# Reviewing a minibinder against a Yqey-like protein

This site on a Yqey-like protein from Alphaproteobacteria posed a problem of mixed chemistry. Its mostly helical surface set acidic and basic side chains close to nonpolar ones, so a binder had to cover greasy patches while accommodating charges of both signs.

Target sequence: MLRNKFKNELSDAMKAKDTIRVSTVRLILAAIKDRDLESKRKGNGDLISDSNILDILAKMVKQRNETAKVYEKAGRNELAESEYKEIEVINAFMPKMLTKLELEKIIEESIKIIDAKTLRDLGKVISKIKEDYTGRCDFADVSQMVRERLEG

Starting minibinder, 66 residues: GMQAIIREYRELAKKIKKAGNPRFLDKIAPLGDMIQESQEFGTVSLAELRKDLDALREAFEVYAAQ

The predicted pose of the binder on its target:
């Protein structure tokens, strides 16, 4: 369970005096806490799932990439570097992202397995890939890549 | 001192919440927790709190100026 990993990581980071890891893991735990409270208030249960936690992490990475670019344009590369170090900490808890080459291969294999031929098959191909690769790729990119192959 | 840190934290938190920037909203609660832990248990030094507060303020102000 991911939430136990964060608690253990916080303890380890504090012992190692790794300030970036401490602050980043605290951010993750705070975001999870907020989502747990929101879920409880709406009557949707007590604690969010590991899948919901992975979505939070993905959003945190995207926001930090955008912020790092702002700092780079402002000439504040040390602030951008701090963002990239936070991203490294967050990424350590996420499944490894597929490379473009790996994703292309998976898409080709999924199209063959389903025997997909037209855009009517797009949803089936996407669903197949989601079974095994949620959290390892951007499904907007996957959808575009599959569409291109079914059209071409 | 601690009183100055708390006052500056509250002022910074108001600015970040008013701006509505989700990147910096995530950093407010953990810093508040660290301040509370220092008041109750002494687990975080005033110097560490000052450093973290000043770093967050600078990061926010640089971002907000863009």
């Amino acid at each position: 369970m991911l939430r136990n990993k964060f608690k253990n990581e916080l303890s380890d980071a504090m012992k190692a005096k790794d300030t970036i890891r401490v602050s980043t893991v605290r951010l993750i735990l705070a975001a999870i806490k907020d989502r747990d409270l929101e879920s409880k208030r709406k009557g949707n249960g007590d604690l969010i799932s590991d899948s919901n936690i992975l979505d939070i992490l993905a959003k945190m990475v995207k926001q930090r990439n955008e912020t790092a670019k702002v700092y780079e344009k402002a000439g504040r590369n040390e602030l951008a570097e701090s963002e990239y170090k936070e991203i490294e900490v967050i990424n350590a808890f996420m499944p490894k992202m597929l490379t473009k080459l790996e994703l292309e291969k998976i898409i080709e294999e999924s199209i063959k397995i389903i025997d997909a031929k037209t855009l009517r098959d797009l949803g089936k191909v996407i669903s197949k890939i989601k079974e095994d690769y949620t959290g390892r790729c951007d499904f907007a990119d996957v959808s575009q890549m599959v569409r291109e192959r079914l059209e071409g | 001192g601690m009183q100055a840190i708390i006052r500056e934290y509250r002022e910074l938190a108001k600015k970040i919440k008013k701006a509505g920037n989700p990147r910096f909203l995530d950093k407010i609660a953990p810093l508040g927790d660290m301040i509370q832990e220092s008041q109750e248990f002494g687990t975080v030094s005033l110097a560490e709190l000052r450093k973290d507060l000043d770093a967050l303020r600078e990061a926010f102000e640089v971002y907000a100026a863009q």

The binding outcomes here rest on computed assessments of predicted structures, and neither was measured. Each mutant carried one change and was compared with the current lead, the best design up to that point, which was initially the starting sequence.

## The contact faces of helices 2 and 3

The first mutant had alanine in place of Val62, a helix 3 residue that nestled against the target's Tyr71, Arg76 and Leu79. It was predicted to diminish binding. No reliable model of the complex emerged, but alanine may have been too small to cover this patch.

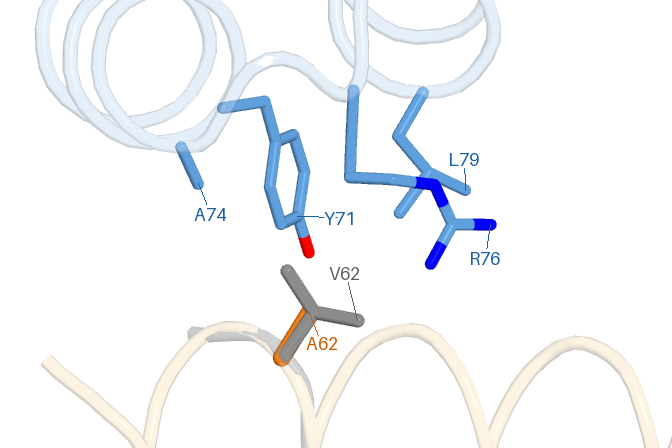
Alanine (orange) in place of Val62 (gray), overlaid on the earlier design's pose, with target Tyr71, Ala74, Arg76 and Leu79 in blue. These views use one predicted model apiece and draw its polar contacts as dashes; the description keeps to bonds found in a majority of the models.

In helix 2, alanine went in place of Pro30, which lay against the target's Arg26, Leu27 and Ala30. A large boost to binding was predicted, and this mutant became the current lead. Alanine still touched target Arg26 and Leu27, while binder Arg23 shifted from target Arg64 and Glu83 to form a salt bridge with Glu66 and a hydrogen bond to Thr67. Proline lacks the backbone amide hydrogen that helices use, so removing it plausibly let helix 2 settle better.

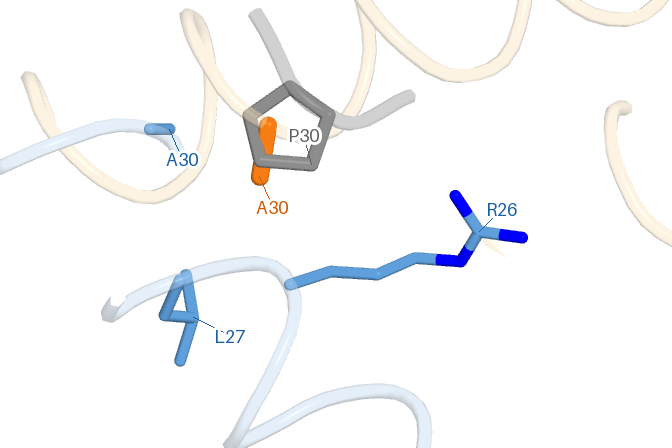
Alanine in place of Pro30, with target Arg26, Leu27 and Ala30.

Lysine in place of Glu58 reversed a helix 3 charge that had paired with target Arg76 while lying near target Glu78. The change was predicted to diminish binding. Lysine sat close to that same arginine, probably turning attraction into repulsion.

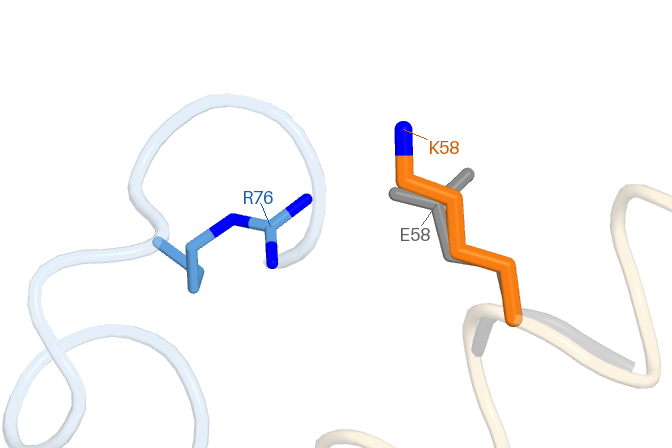
Lysine in place of Glu58, beside target Arg76.

Asp26, on the binder's helix 2, formed a salt bridge with target Arg64 in the current lead. Glutamine in its place was predicted to diminish binding sharply. The neutral amide only grazed target Leu27, Met60, Gln63 and Arg64, suggesting that a well-placed charge pair had been lost.

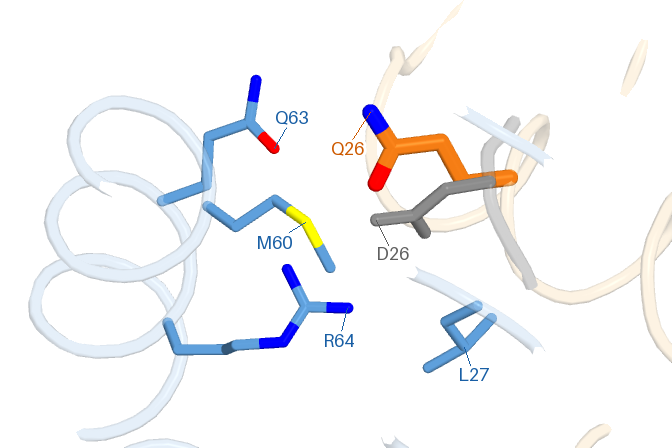
Glutamine in place of Asp26, with target Leu27, Met60, Gln63 and Arg64.

Two turns along, glutamine was put in place of Met34, which rested on target Arg26. Predicted binding was greatly diminished. Glutamine made scant contact with the arginine, and binder Arg23 lost its links to target Glu66 and Thr67. A polar amide probably suited the hydrocarbon stem of Arg26 less well than methionine did.

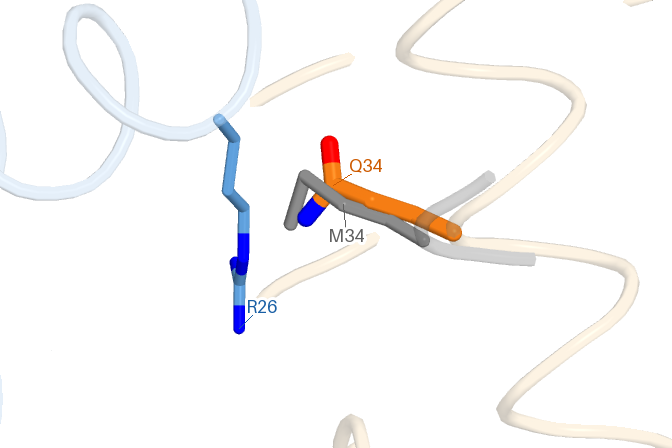
Glutamine in place of Met34, beside target Arg26.

## The patch around target Val70

Tryptophan in place of Tyr63 enlarged a helix 3 ring that lay across the target's Thr67, Val70 and Tyr71. This was predicted to diminish binding. Tryptophan kept the latter two contacts but missed Thr67, and binder Arg23 swung back toward target Arg64 and Glu83. The ring's shape seemed to matter more than its area.

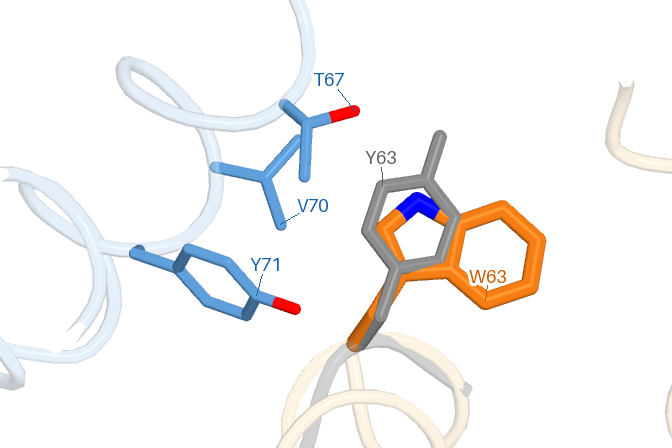
Tryptophan in place of Tyr63, with target Thr67, Val70 and Tyr71.

Another mutant offered those three target residues arginine in place of Tyr63. Binding was predicted to diminish steeply. The complex could not be modelled with confidence, though a flexible, charged chain was presumably a poor substitute for a ring on this largely nonpolar surface.

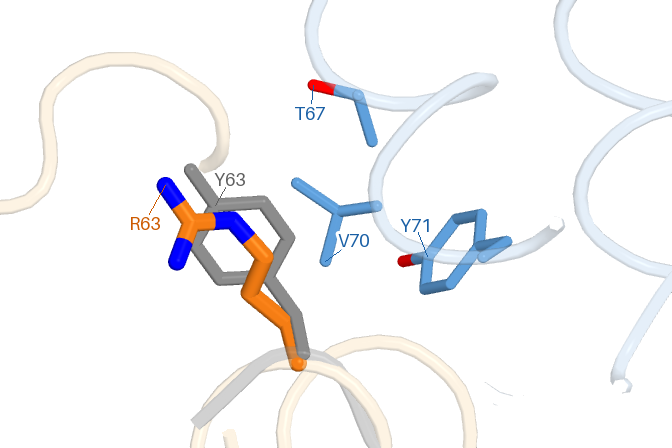
Arginine in place of Tyr63, overlaid on the earlier design's pose, with target Thr67, Val70 and Tyr71.

## The rim of the interface

Histidine went in place of Ala29, a helix 2 residue that only brushed target Ala30 and Asp34. The prediction was for diminished binding. Histidine gained a hydrogen bond to that aspartate, but binder Arg23 lost its own to target Thr67. The new bond may not have repaid the cost of accommodating a larger side chain.

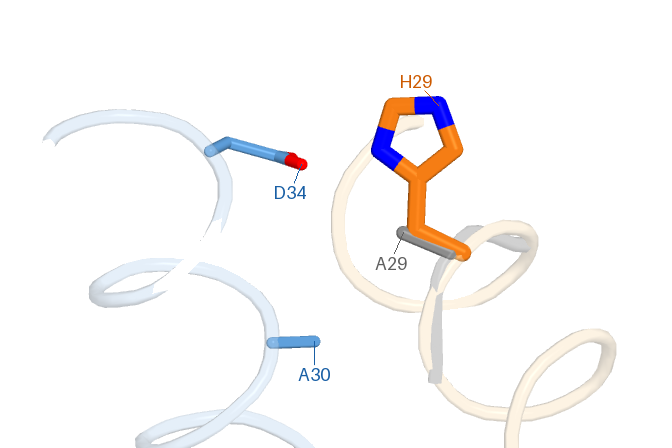
Histidine in place of Ala29, with target Ala30 and Asp34.

Aspartate in place of Glu37 shortened the helix 2 acid that paired with target Arg26. It was predicted to diminish binding. The salt bridge survived and binder Asp26 gained contact with target Leu27, but binder Arg23 lost its hydrogen bond to target Thr67. Keeping the pair with a shorter reach may have pulled the binder out of position.

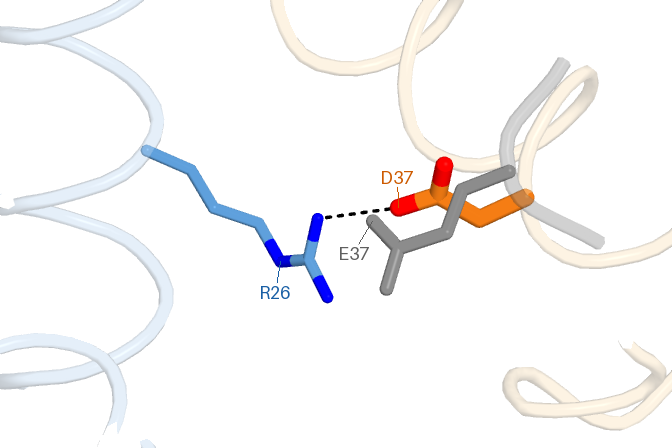
Aspartate in place of Glu37, beside target Arg26.

On helix 3, isoleucine was put in place of Phe60, which had only marginal contact with target Tyr71. This change was predicted to boost binding and joined binder Ala30 in the current lead. Isoleucine hardly reached the tyrosine either, although binder Asp26 now leaned on target Leu27. The direct contacts did not explain the gain, which may have come from packing within the binder.

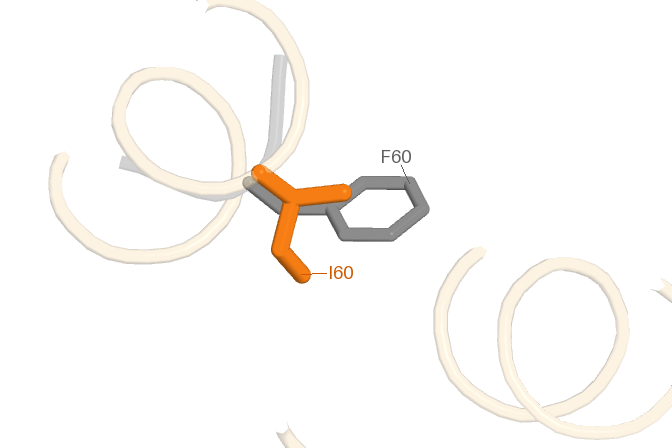
Isoleucine in place of Phe60, with no target residue near enough to be drawn.

## The surroundings of target Arg64

Valine went in place of Arg23, a loop residue that paired with target Glu66 and hydrogen-bonded to target Thr67 and the backbone of Gln63. Predicted binding was essentially unchanged, and the current lead kept arginine. Valine lay against target Gln63 and Arg64, binder Asn21 took over the bond to Thr67, and binder Pro22 met Gln63. These contacts apparently offset the lost ones.

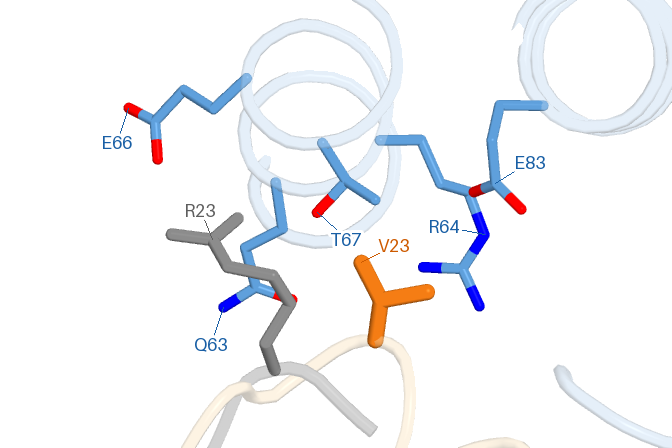
Valine in place of Arg23, with target Gln63, Arg64, Glu66, Thr67 and Glu83.

Glutamine in place of Asp26 was tried again, now with binder Ile60 present and the aspartate touching target Leu27 as well as pairing with Arg64. Once more, binding was predicted to diminish greatly. Glutamine made only glancing contacts, and binder Asp33 lost its salt bridge to target Lys33. The repeat supported a role for the charge at binder position 26.

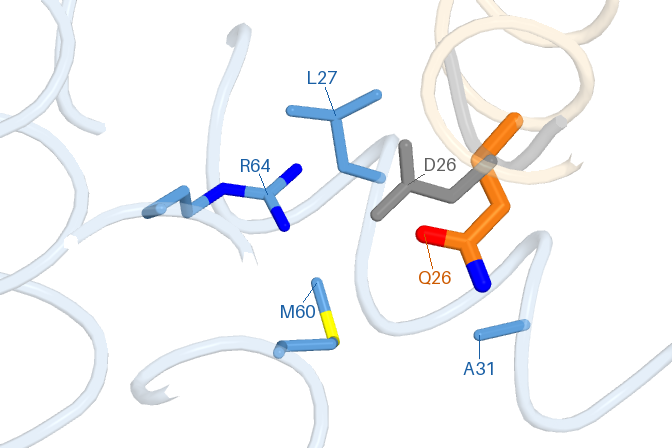
Glutamine in place of Asp26, with target Leu27, Ala31, Met60 and Arg64.

Glutamate in place of Asp26 kept the charge beside target Leu27 and Arg64 and added one methylene. The mutant was predicted to diminish binding severely. Glutamate still paired with the arginine but rested on target Met60 instead of Leu27, while binder Arg23 and Lys27 lost their salt bridges to target Glu66 and Glu83, respectively, and Arg23 turned to Glu83. This network probably depended on aspartate's length as well as its charge.

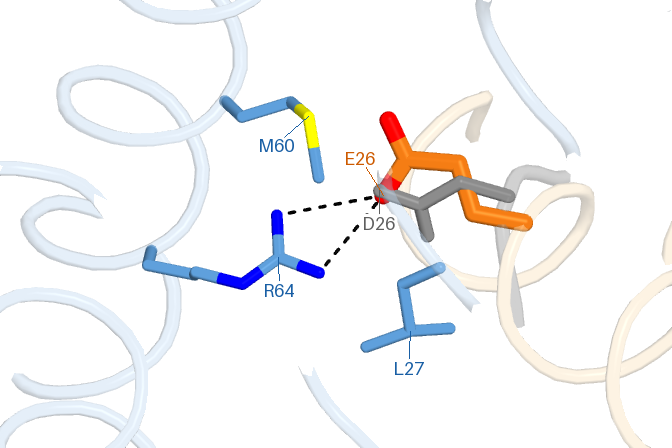
Glutamate in place of Asp26, with target Leu27, Met60 and Arg64.

## The flanks of target Tyr71

Arginine in place of Val62 brought a long, basic chain to the spot bounded by target Tyr71, Arg76 and Leu79. Greatly diminished binding was predicted. No dependable pose was obtained, so crowding and repulsion from the target's arginine remained only plausible causes.

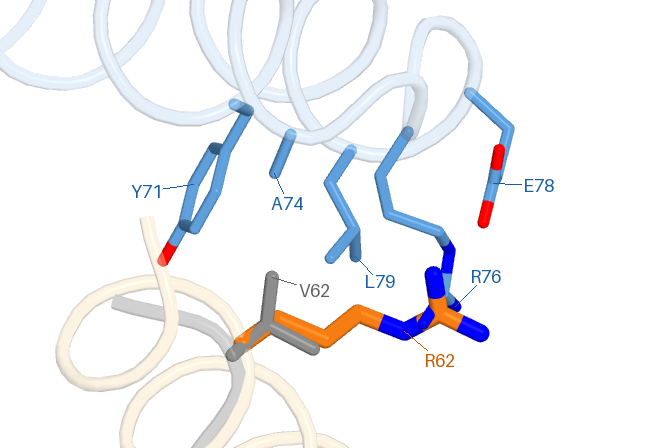
Arginine in place of Val62, overlaid on the earlier design's pose, with target Tyr71, Ala74, Arg76, Glu78 and Leu79.

Leucine was put in place of Tyr63, the ring spanning target Thr67, Val70 and Tyr71. The change was predicted to diminish binding. Like tryptophan, leucine touched the latter two and missed the threonine, suggesting that nonpolar character alone could not reproduce tyrosine's fit.

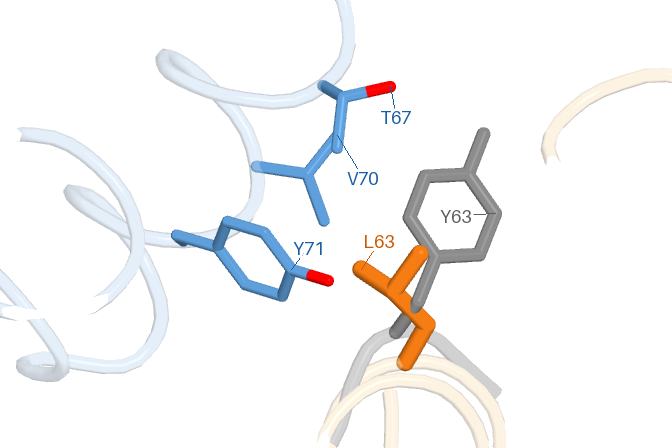
Leucine in place of Tyr63, with target Thr67, Val70 and Tyr71.

## The target's outer basic residues

Glutamate in place of Ala29 added an acid where the binder had skimmed target Ala30 and Asp34. Binding was predicted to diminish. Glutamate touched target Ala30 and formed a salt bridge with Lys33, but binder Arg23 parted from target Glu66. As with histidine, a larger residue seemed to gain local contacts at a cost elsewhere.

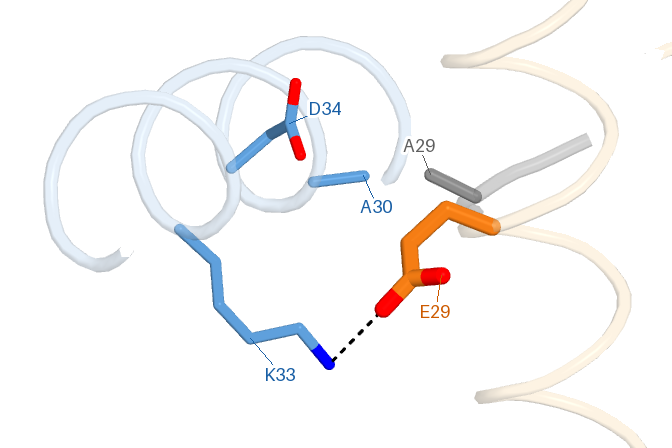
Glutamate in place of Ala29, with target Ala30, Lys33 and Asp34.

Phenylalanine went in place of Met34, the side chain resting on target Arg26. This was predicted to diminish binding. The ring kept that contact, leaving no clear explanation, though flexible methionine may have followed the arginine's shape more closely.

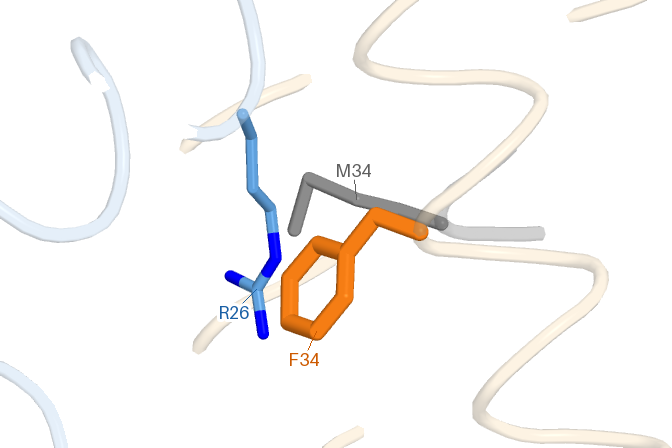
Phenylalanine in place of Met34, beside target Arg26.

Tyrosine in place of Glu58 exchanged the salt-bridge partner of target Arg76 for a neutral ring. Predicted binding held about level, and the change was not carried forward. Tyrosine hydrogen-bonded to the arginine and lay against both it and target Leu79, which probably compensated for the missing charge pair.

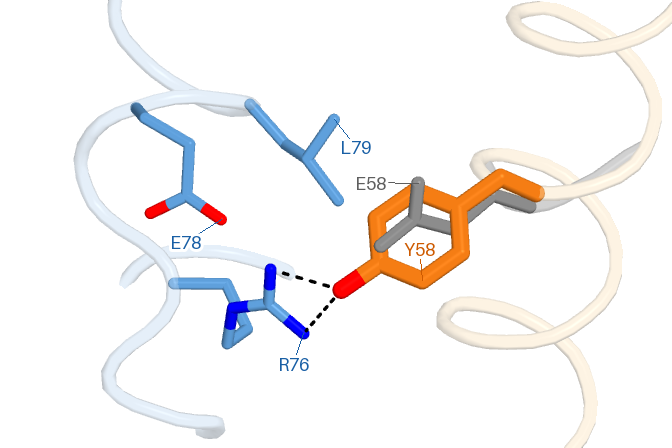
Tyrosine in place of Glu58, with target Arg76, Glu78 and Leu79.

## The interface as a whole

The best design overall carried alanine in place of Pro30 and isoleucine in place of Phe60. Together they were predicted to boost binding greatly over the start, and the interface was modelled with confidence.

Final sequence: GMQAIIREYRELAKKIKKAGNPRFLDKIAALGDMIQESQEFGTVSLAELRKDLDALREAIEVYAAQ

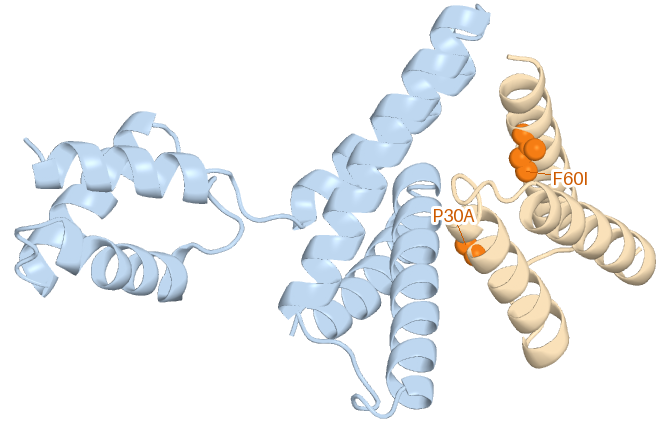
The final complex, with the target pale blue, the binder pale orange and the side chains that differ from the start as orange spheres.

On binder helix 2, the predictions favored acids of the appropriate length: short Asp26 for target Arg64 and longer Glu37 for target Arg26. They also favored flexible, nonpolar Met34 against the latter arginine, and alanine at binder positions 29 and 30. Binder Lys27 paired with target Glu83 and Glu86, and binder Asp33 with target Lys33, but neither was varied.

On helix 3, they favored compact Val62 and aromatic Tyr63 around target Tyr71, with isoleucine at binder position 60. There was more latitude at binder position 58, which accepted glutamate or tyrosine, and at loop position 23, which accepted arginine or valine.

Within the binder, the predictions argued against proline at 30, larger residues at 29, glutamine or phenylalanine at 34, neutralizing Asp26, resizing the side chains at 26, 37, 62 or 63, and placing positive charge at 58, 62 or 63.